User: The target is ubiquitin-conjugating enzyme E2 S, which helps build ubiquitin chains, and the binder is a 68-residue minibinder.

Target sequence: MSSSSNVENLPPQVLRQVSRELCELVRQPPEGIRVIVNEEDVTDIEATIEGPQGTPYAGGVFKLRLVLPKDFPASPPRGFFTTRIFHPNVAIPSGEICVNTLKKDWKPDLGLQQILLTIKCLLIAPNPESALNEEAGRMLLERYDDYCSRARMMTEIHARPAKHKGNSPQSKAVKMAKEKRRTLKRL

Starting binder: NEEELRGLSEEELLAEYRRLHAQAQRLVEKMKRNGGKDKKDQRRLKYLFRQQDIILRIISEKRKRRRQ

A model of the two together, with the target as the first chain:
């Protein structure tokens, strides 16, 4: 399904606002949050969130995508973890993240940073009342140590940074810096 | 099946987990190419993830027993 591309469906003024928000996130990122900008499609938004200390996600790096709705910013973006995670508010197999509490309080001027911070807060304090993964939600409520053990195991398997970064670290770092610089220059 | 999995060591369970992960990755790539419209692919991906969840549950139970 190629329905995730929204570049043609968003007004130019919305695209300019998205670019400004991404630029600010690159310049001054929140703790443990990094955005990955696609220079060819500003609506193709990826980010990483470091697993917060004191959670079973600690030590992990979790990649996610934000998908802008057709009426953005009237409705909040949808978020999808692309790194596997055991979490009550994350659906299997899609990785969709439940943002219902943000939807209740969403305002168009809150922006992309607020969505990312809300997702980080879900890692710190899962919401079992809005469980998209019922097993994780039930386990968190009834068998907390088992929930933590399973979440930590998933983090160790899927979310740990590689011992070696694959291709040359120089090549990868240059690619990311080039993408950020291009986005900033176009603003 | 689950009973057969419970008879495996943790090392064997992790090997089976990795095998299922490779299958799921190939299926996700296929689904990206066809836009995810094939219902058989969606059902198979869910099945693969369910099998992996069973494996992790078994590993967690084995680890809990060793600690107790």
């Amino acid at each position: 399904m190629s329905s995730s591309s929204n570049v043609e469906n968003l007004p130019p003024q919305v695209l300019r606002q998205v670019s400004r928000e991404l630029c600010e996130l690159v310049r001054q990122p929140p703790e443990g949050i990094r955005v990955i900008v696609n220079e060819e499609d500003v609506t193709d938004i990826e980010a990483t969130i470091e697993g917060p200390q004191g959670t079973p996600y600690a030590g992990g790096v979790f990649k996610l995508r934000l998908v802008l709705p057709k009426d953005f910013p009237a409705s909040p973006p949808r978020g999808f973890f692309t790194t596997r995670i055991f979490h009550p508010n994350v659906a299997i197999p899609s990785g969709e993240i439940c943002v219902n509490t943000l939807k209740k309080d969403w305002k168009p001027d809150l922006g992309l940073q607020q969505i990312l911070l809300t997702i980080k807060c879900l890692l710190i304090a899962p919401n079992p009342e809005s469980a998209l993964n019922e097993e994780a939600g039930r386990m968190l409520l009834e068998r907390y140590d088992d929930y933590c053990s399973r979440a930590r195991m998933m983090t160790e398997i899927h979310a740990r940074p590689a011992k070696h970064k694959g291709n040359s670290p120089q090549s990868k770092a240059v690619k990311m810096a080039k993408e950020k610089r291009r986005t900033l220059k176009r603003l | 099946n689950e009973e057969e999995l419970r008879g495996l060591s943790e090392e064997e369970l992790l090997a089976e987990y990795r095998r299922l992960h490779a299958q799921a990755q190939r299926l996700v790539e296929k689904m990206k190419r066809n836009g995810g419209k094939d219902k058989k692919d969606q059902r198979r991906l869910k099945y693969l993830f369910r099998q992996q969840d069973i494996i992790l549950r078994i590993i967690s139970e084995k680890r809990k027993r060793r600690r107790q």

What is the site like?

Expert: It includes a helical stretch of the target from D145 to H158, mixing charged and hydrophobic side chains, along with E135 and loop residues R84, I92 and P93. Every structure and outcome here is a computed prediction, unverified by measurement.

User: Do the binder replacements G35R and D53S leave affinity intact?

Expert: No, predicted affinity drops. Position 35 lies in a loop and 53 in helix 3. Neither the start nor this mutant is placed reliably on the target, so contacts cannot explain the loss. The start remains the current lead.

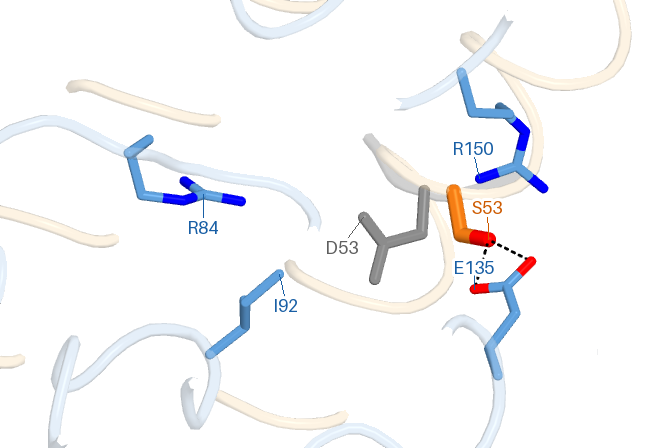
D53S is shown with target R84, I92, E135 and R150, with the old side chain gray, the new one orange and target residues blue. Only one of the repeated predictions is pictured each time, with dashes for its possible hydrogen bonds; the text goes by what most predictions agree on, which may be fewer bonds.

User: Claim: the G35T, R63K mutant and the current lead bind about equally. True or false?

Expert: False; it is predicted to bind worse. The loop loses a flexible glycine and helix 3 keeps its charge, but with no dependable pose the cause is unclear. Neither replacement is kept.

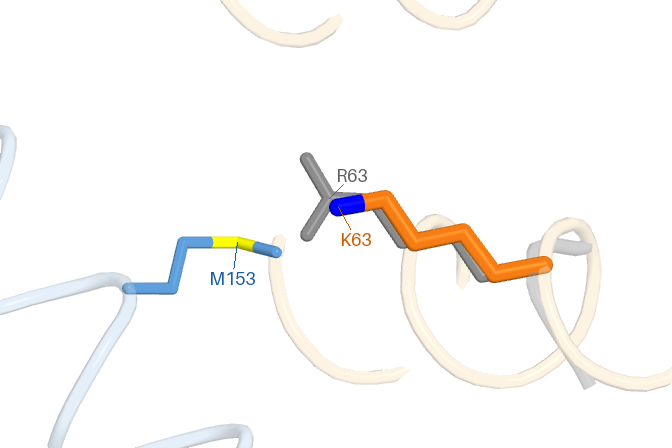
R63K is shown with target M153, with the old binder laid onto the new pose.

User: Tighter or looser binding after H21F and Q52E?

Expert: Far tighter, by prediction, and a definite pose appears. Binder F21, in helix 2, rests against target R84 and H158, while binder E52, in helix 3, just reaches that arginine. An aromatic ring plausibly suits those flat side chains, and glutamate complements arginine's charge, but neither replacement can be credited alone. This becomes the current lead.

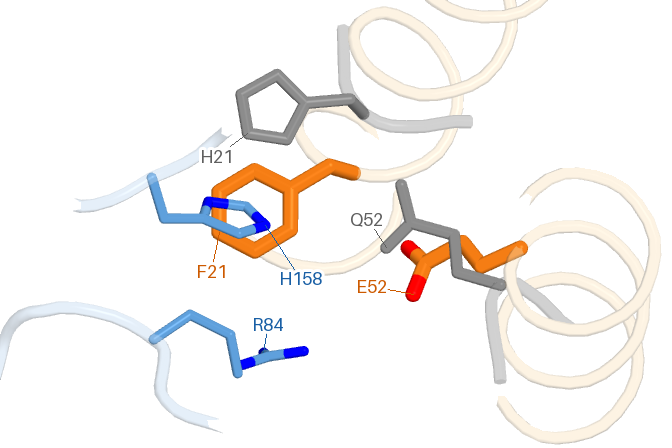
H21F and Q52E are shown with target R84 and H158.

User: Is affinity preserved with V28A and D53S?

Expert: No, computed affinity falls, so the current lead stays. In helix 2, binder V28 leans on target P93, a contact alanine fails to hold. Binder D53 pairs with target R150 but sits near the like-charged target E135; serine instead hydrogen-bonds to that glutamate. Binder F49 gains contact with target I92.

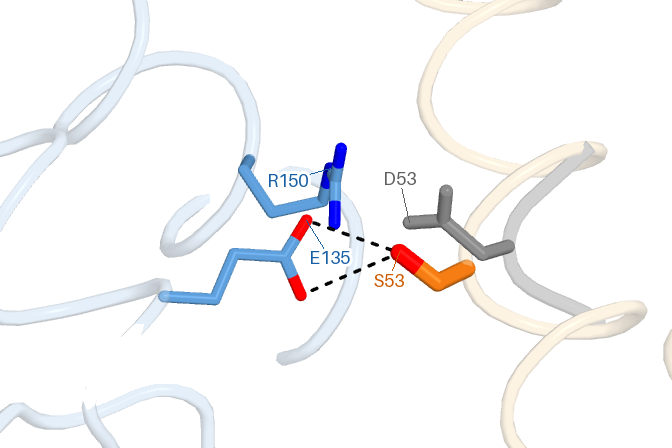
D53S is shown with target E135 and R150.

User: True or false: D53S alone binds about as well as the current lead?

Expert: True, as modelled. The pose shifts, binder S53 again bonds to target E135, and binder F49 meets target I92. Relief from repulsion may offset the lost salt bridge. The mutant is not kept, but it points to V28A as the cause of the previous drop.

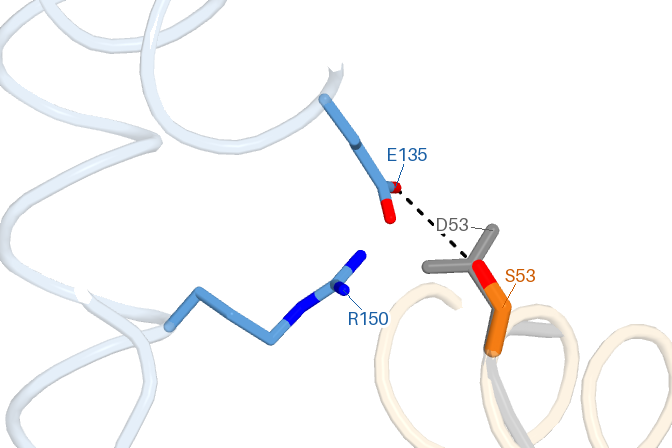
D53S is shown with target E135 and R150, with the old binder overlaid on the new pose.

User: Does R57T tighten or loosen binding?

Expert: It tightens predicted binding. Binder R57, in helix 3, only grazes target R150, whereas threonine hydrogen-bonds to it in a shifted pose. A small neutral hydroxyl group probably makes a better neighbour for arginine than another positive charge. T57 joins the current lead.

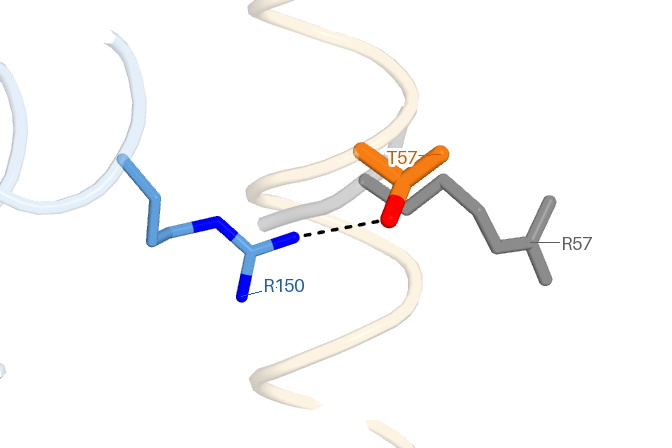
R57T is shown with target R150.

User: Do V28M, F49L and D53S leave affinity unchanged?

Expert: No, predicted affinity rises sharply, and all three carry forward. Binder M28 and L49, from helices 2 and 3, sit against target P93 as their predecessors do. Binder S53 replaces aspartate's attraction and repulsion with light contact at target R150 and E135. As the pose shifts, binder E52 forms a salt bridge with target R84, and binder L56 meets target M154. The combination may seat the helices better.

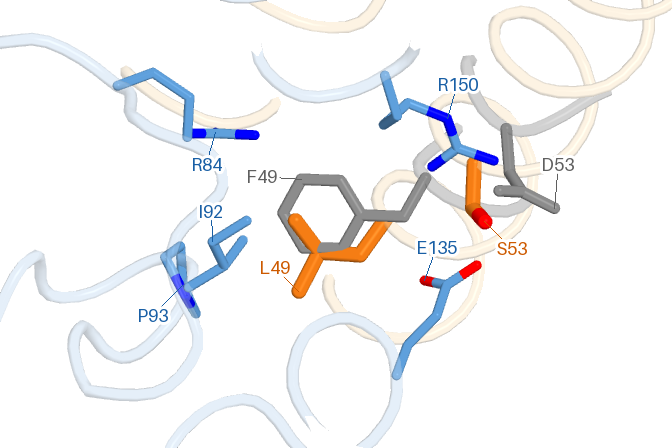
F49L and D53S are shown with target R84, I92, P93, E135 and R150.

User: Claim: the E11Q mutant and the current lead bind about equally. Is that true?

Expert: True, by prediction. Binder position 11, in helix 2, makes no lasting target contact with either side chain, which probably explains why its charge matters little. The current lead keeps E11.

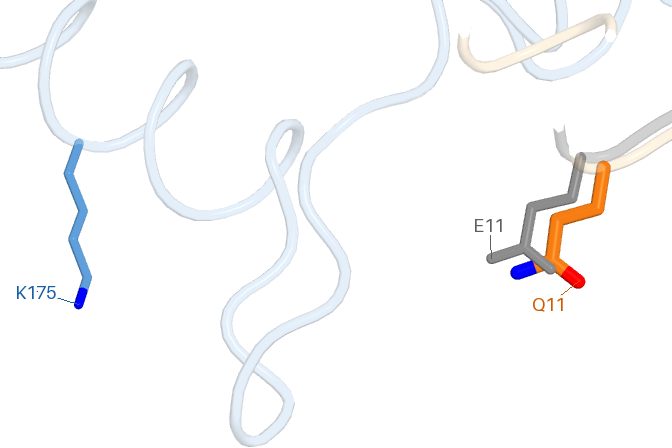
E11Q is shown with target K175.

User: Tighter or looser after E52A and R63M?

Expert: Far looser, as computed, and the mutant has no reliable placement. Alanine cannot reproduce binder E52's salt bridge to target R84. Binder R63 only brushes target M153, making the lost bridge the likelier cause, though the effects are not separated. Both replacements are dropped.

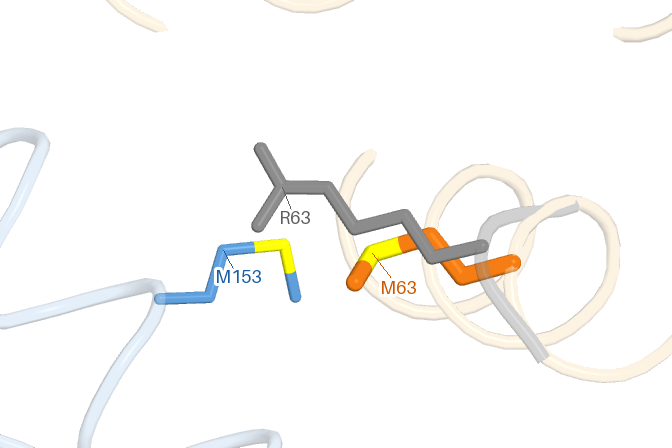
R63M is shown with target M153.

User: Does affinity hold steady with Y17L and E52Y?

Expert: No, predicted affinity falls steeply. Binder Y17, in helix 2, lies against target I157 and H158 and hydrogen-bonds to the histidine. Leucine cannot make that bond, and tyrosine at 52 cannot form the salt bridge. The mutant sits differently: its L17 skims target P128, and its Y52 contacts target A125 and P126, bonding to the latter's backbone. The current lead stands.

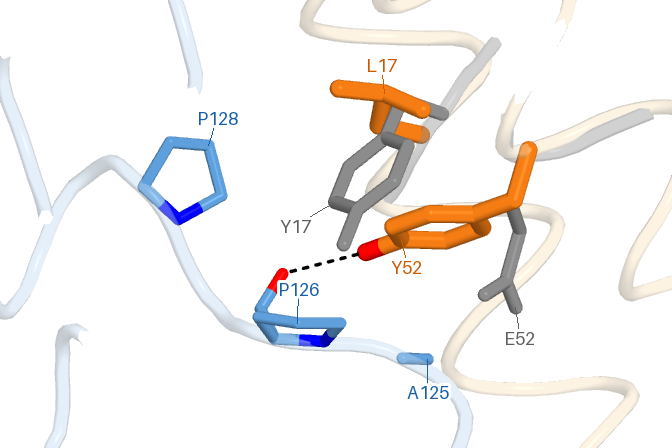
E52Y and Y17L are shown with target A125, P126 and P128, with the old binder laid onto the new pose.

User: True or false: the L14V, F21Y mutant roughly matches the current lead?

Expert: True, expected binding is similar. Binder Y21 keeps phenylalanine's contacts with target R84 and H158, suggesting that either ring serves. In helix 2, shortening L14 loses contact with target I157, but binder R18 picks it up, perhaps compensating. The current lead is unchanged.

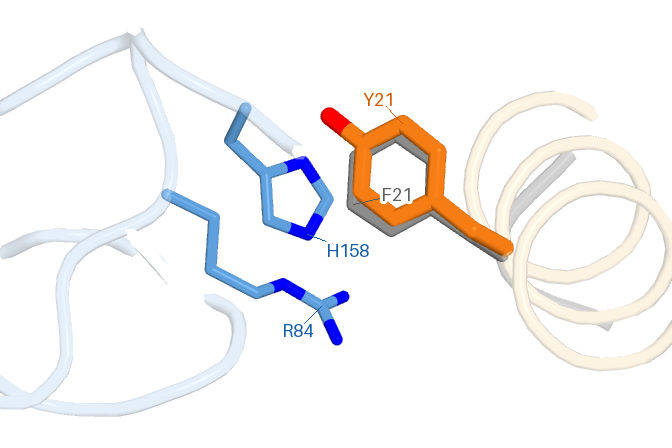
F21Y is shown with target R84 and H158.

User: Is binding tighter or looser with L56Y, R63M and K64I?

Expert: Much looser, by prediction, with no settled pose. In helix 3, binder L56 nestles among target R150, M153 and M154, where tyrosine may be too bulky. The mutant also removes binder K64's salt bridge to target D146 and changes binder R63 beside target M153. Any of these could contribute, and none is kept.

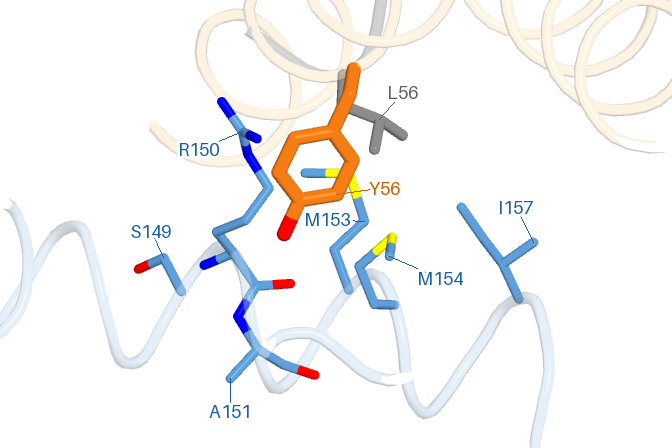
L56Y is shown with target S149, R150, A151, M153, M154 and I157, with the mutant laid onto the earlier pose.

User: Do F21L, L56F and R63F leave affinity intact?

Expert: No, modelled affinity drops heavily, and the pose becomes uncertain. The binder loses its ring against target R84 and H158, while gaining rings at 56 and 63, near target M153. Lost aromatic contact and crowding are both plausible causes. The current lead stays.

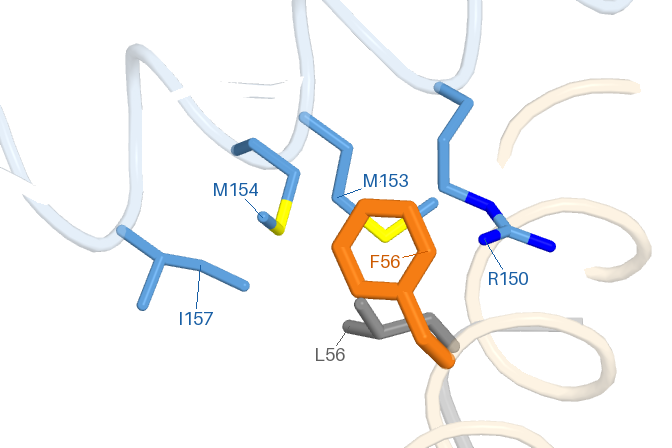
L56F is shown with target R150, M153, M154 and I157, with the mutant overlaid on the earlier pose.

User: Claim: the S53R, L56W, R63V mutant binds about as well as the current lead. True or false?

Expert: False; it is predicted to bind far worse and is set aside. The binder moves, so its R53 pairs with target E129, its W56 grazes target T101, and its V63 has no stable partner. Binder L14 and Y17 lose target I157, and binder T57 loses its bond to target R150. Added bulk and positive charge near that arginine may displace the helix.

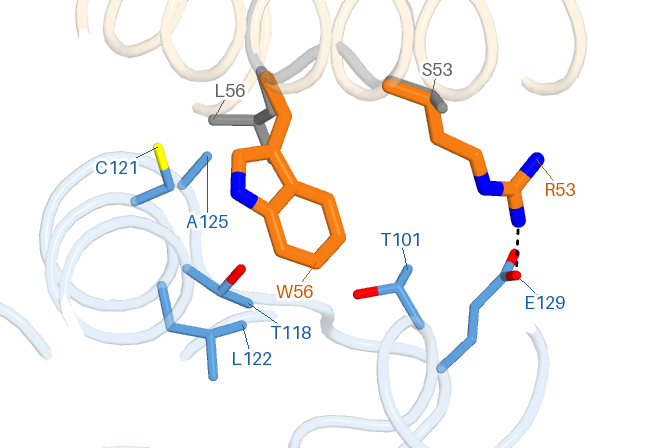
L56W and S53R are shown with target residues including T101 and E129, with the old binder laid onto the new pose.

User: Tighter or looser after Y17S and E52A?

Expert: Far looser, as predicted, with no trustworthy pose. Serine lacks the ring that covers target I157 and H158, and alanine lacks the charge that pairs with target R84. This again suggests that one or both binder positions are anchors. The current lead keeps Y17 and E52.

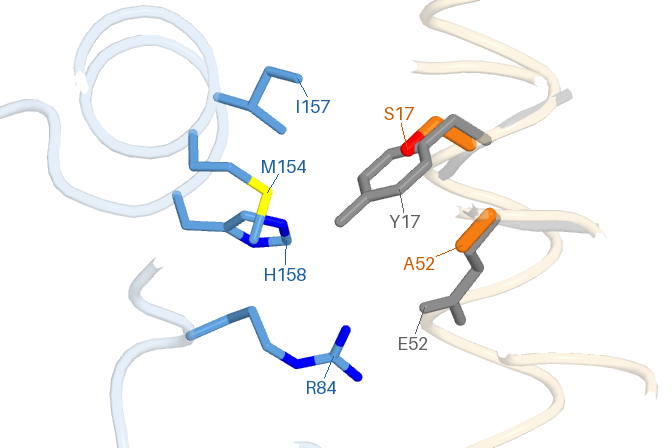
Y17S and E52A are shown with target R84, M154, I157 and H158, with the mutant laid onto the earlier pose.

User: Is affinity unchanged by I59A and S60V?

Expert: No, predicted affinity increases, and this becomes the current lead. In helix 3, A59 retains contact with target M153. Binder S60 only skims target R150 and M153, whereas valine fits against both and target S149. Binder S53 gains hydrogen bonds to target E135 and R150, and binder K64 a salt bridge to target D145. Binder L14 and L56 ease away from target I157 and M153, respectively. Fuller nonpolar contact at 60 may help, though neither replacement is isolated.

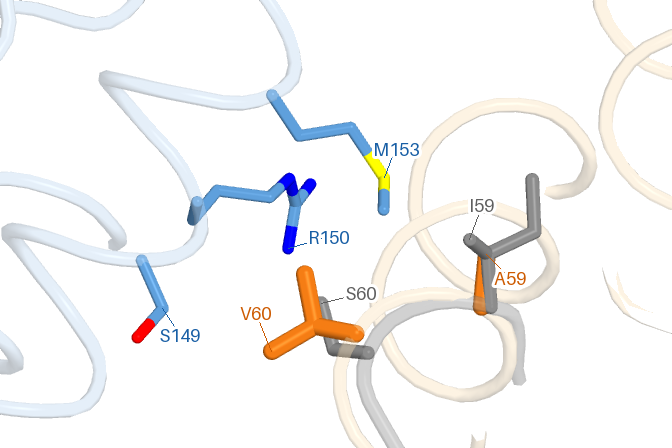
S60V and I59A are shown with target S149, R150 and M153.

User: True or false: the Y17Q, F21S mutant and the current lead bind about equally?

Expert: False; computed binding is far weaker, and no clear pose emerges. The two binder rings that together cover target R84, I157 and H158 give way to smaller polar side chains, which probably cannot supply the same broad contact. Neither replacement is retained.

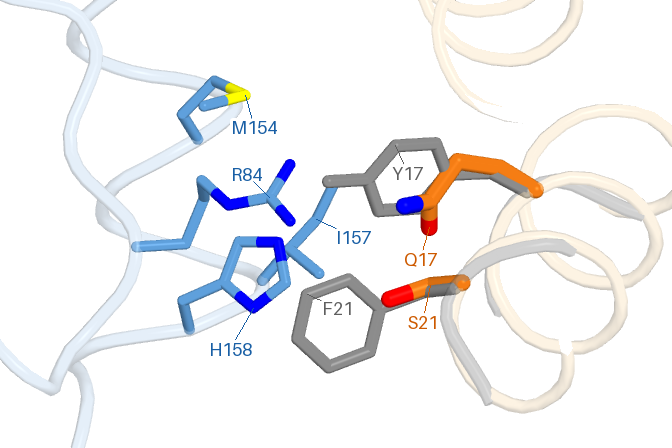
Y17Q and F21S are shown with target R84, M154, I157 and H158, with the mutant overlaid on the earlier pose.

User: Tighter or looser with L14V, R18Y and L49N?

Expert: Looser, by prediction, so the current lead stands. Binder V14 meets target I157 more fully than leucine does. Unlike R18, binder Y18 steadily contacts target I157 and Q170, hydrogen-bonding to the former's backbone and to the latter. Binder E11 reaches target M176, and binder E12 pairs with target K180. These gains do not explain the loss. Binder N49 still touches target P93, but a polar amide may suit that nonpolar ring less well than leucine.

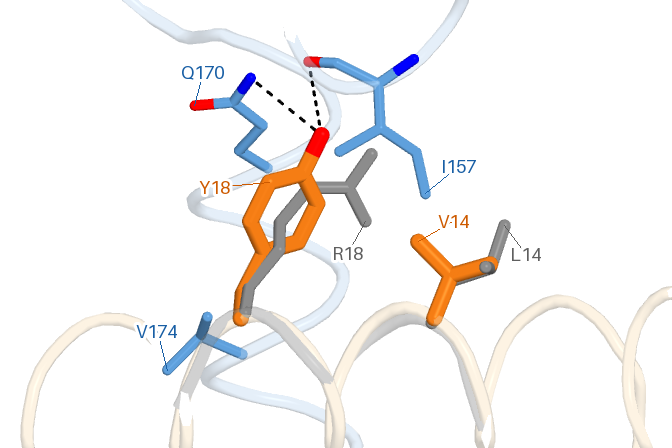
R18Y and L14V are shown with target I157, Q170 and V174, with the old binder laid onto the new pose.

User: Which design is best overall?

Expert: The one carrying H21F, V28M, F49L, Q52E, D53S, R57T, I59A and S60V. It has a confidently modelled interface and is predicted to bind far better than the start.

Its sequence: NEEELRGLSEEELLAEYRRLFAQAQRLMEKMKRNGGKDKKDQRRLKYLLRQESIILTIAVEKRKRRRQ

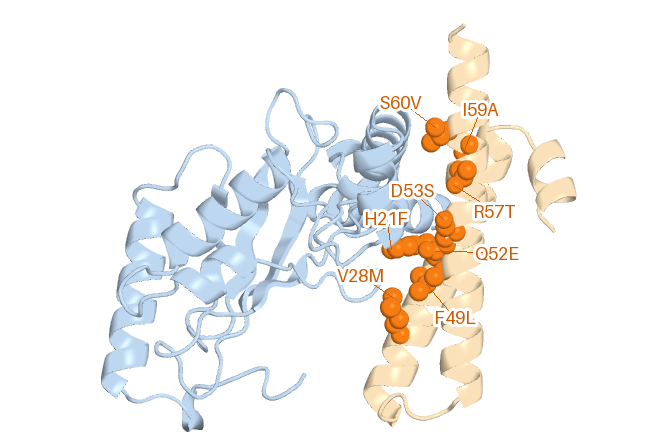
The final complex is shown with the target pale blue, the binder pale orange and side chains that differ from the start as orange spheres.

User: What does this target want from a binder?

Expert: The predictions favor aromatic rings at binder 17 and 21 around target H158, with phenylalanine or tyrosine at 21, and glutamate at 52 facing target R84. They favor hydrophobic side chains, such as binder M28 and L49, against target P93.

Along helix 3, they favor small hydroxyl-bearing residues at 53 and 57 for target R150, with 53 also bonding to target E135. Modest nonpolar side chains at 56, 59 and 60 cover the patch around target M153 and M154. Positive charges complete the modelled interface, with binder R63 pairing with target E156 and binder K64 with target D145 and D146.

The predictions disfavor alanine at binder 28, arginine at 57, and mutants that remove the rings at 17 or 21, neutralize 52, or put an aromatic residue at 56. Most of these preferences come from combined replacements, so each position's share remains an inference.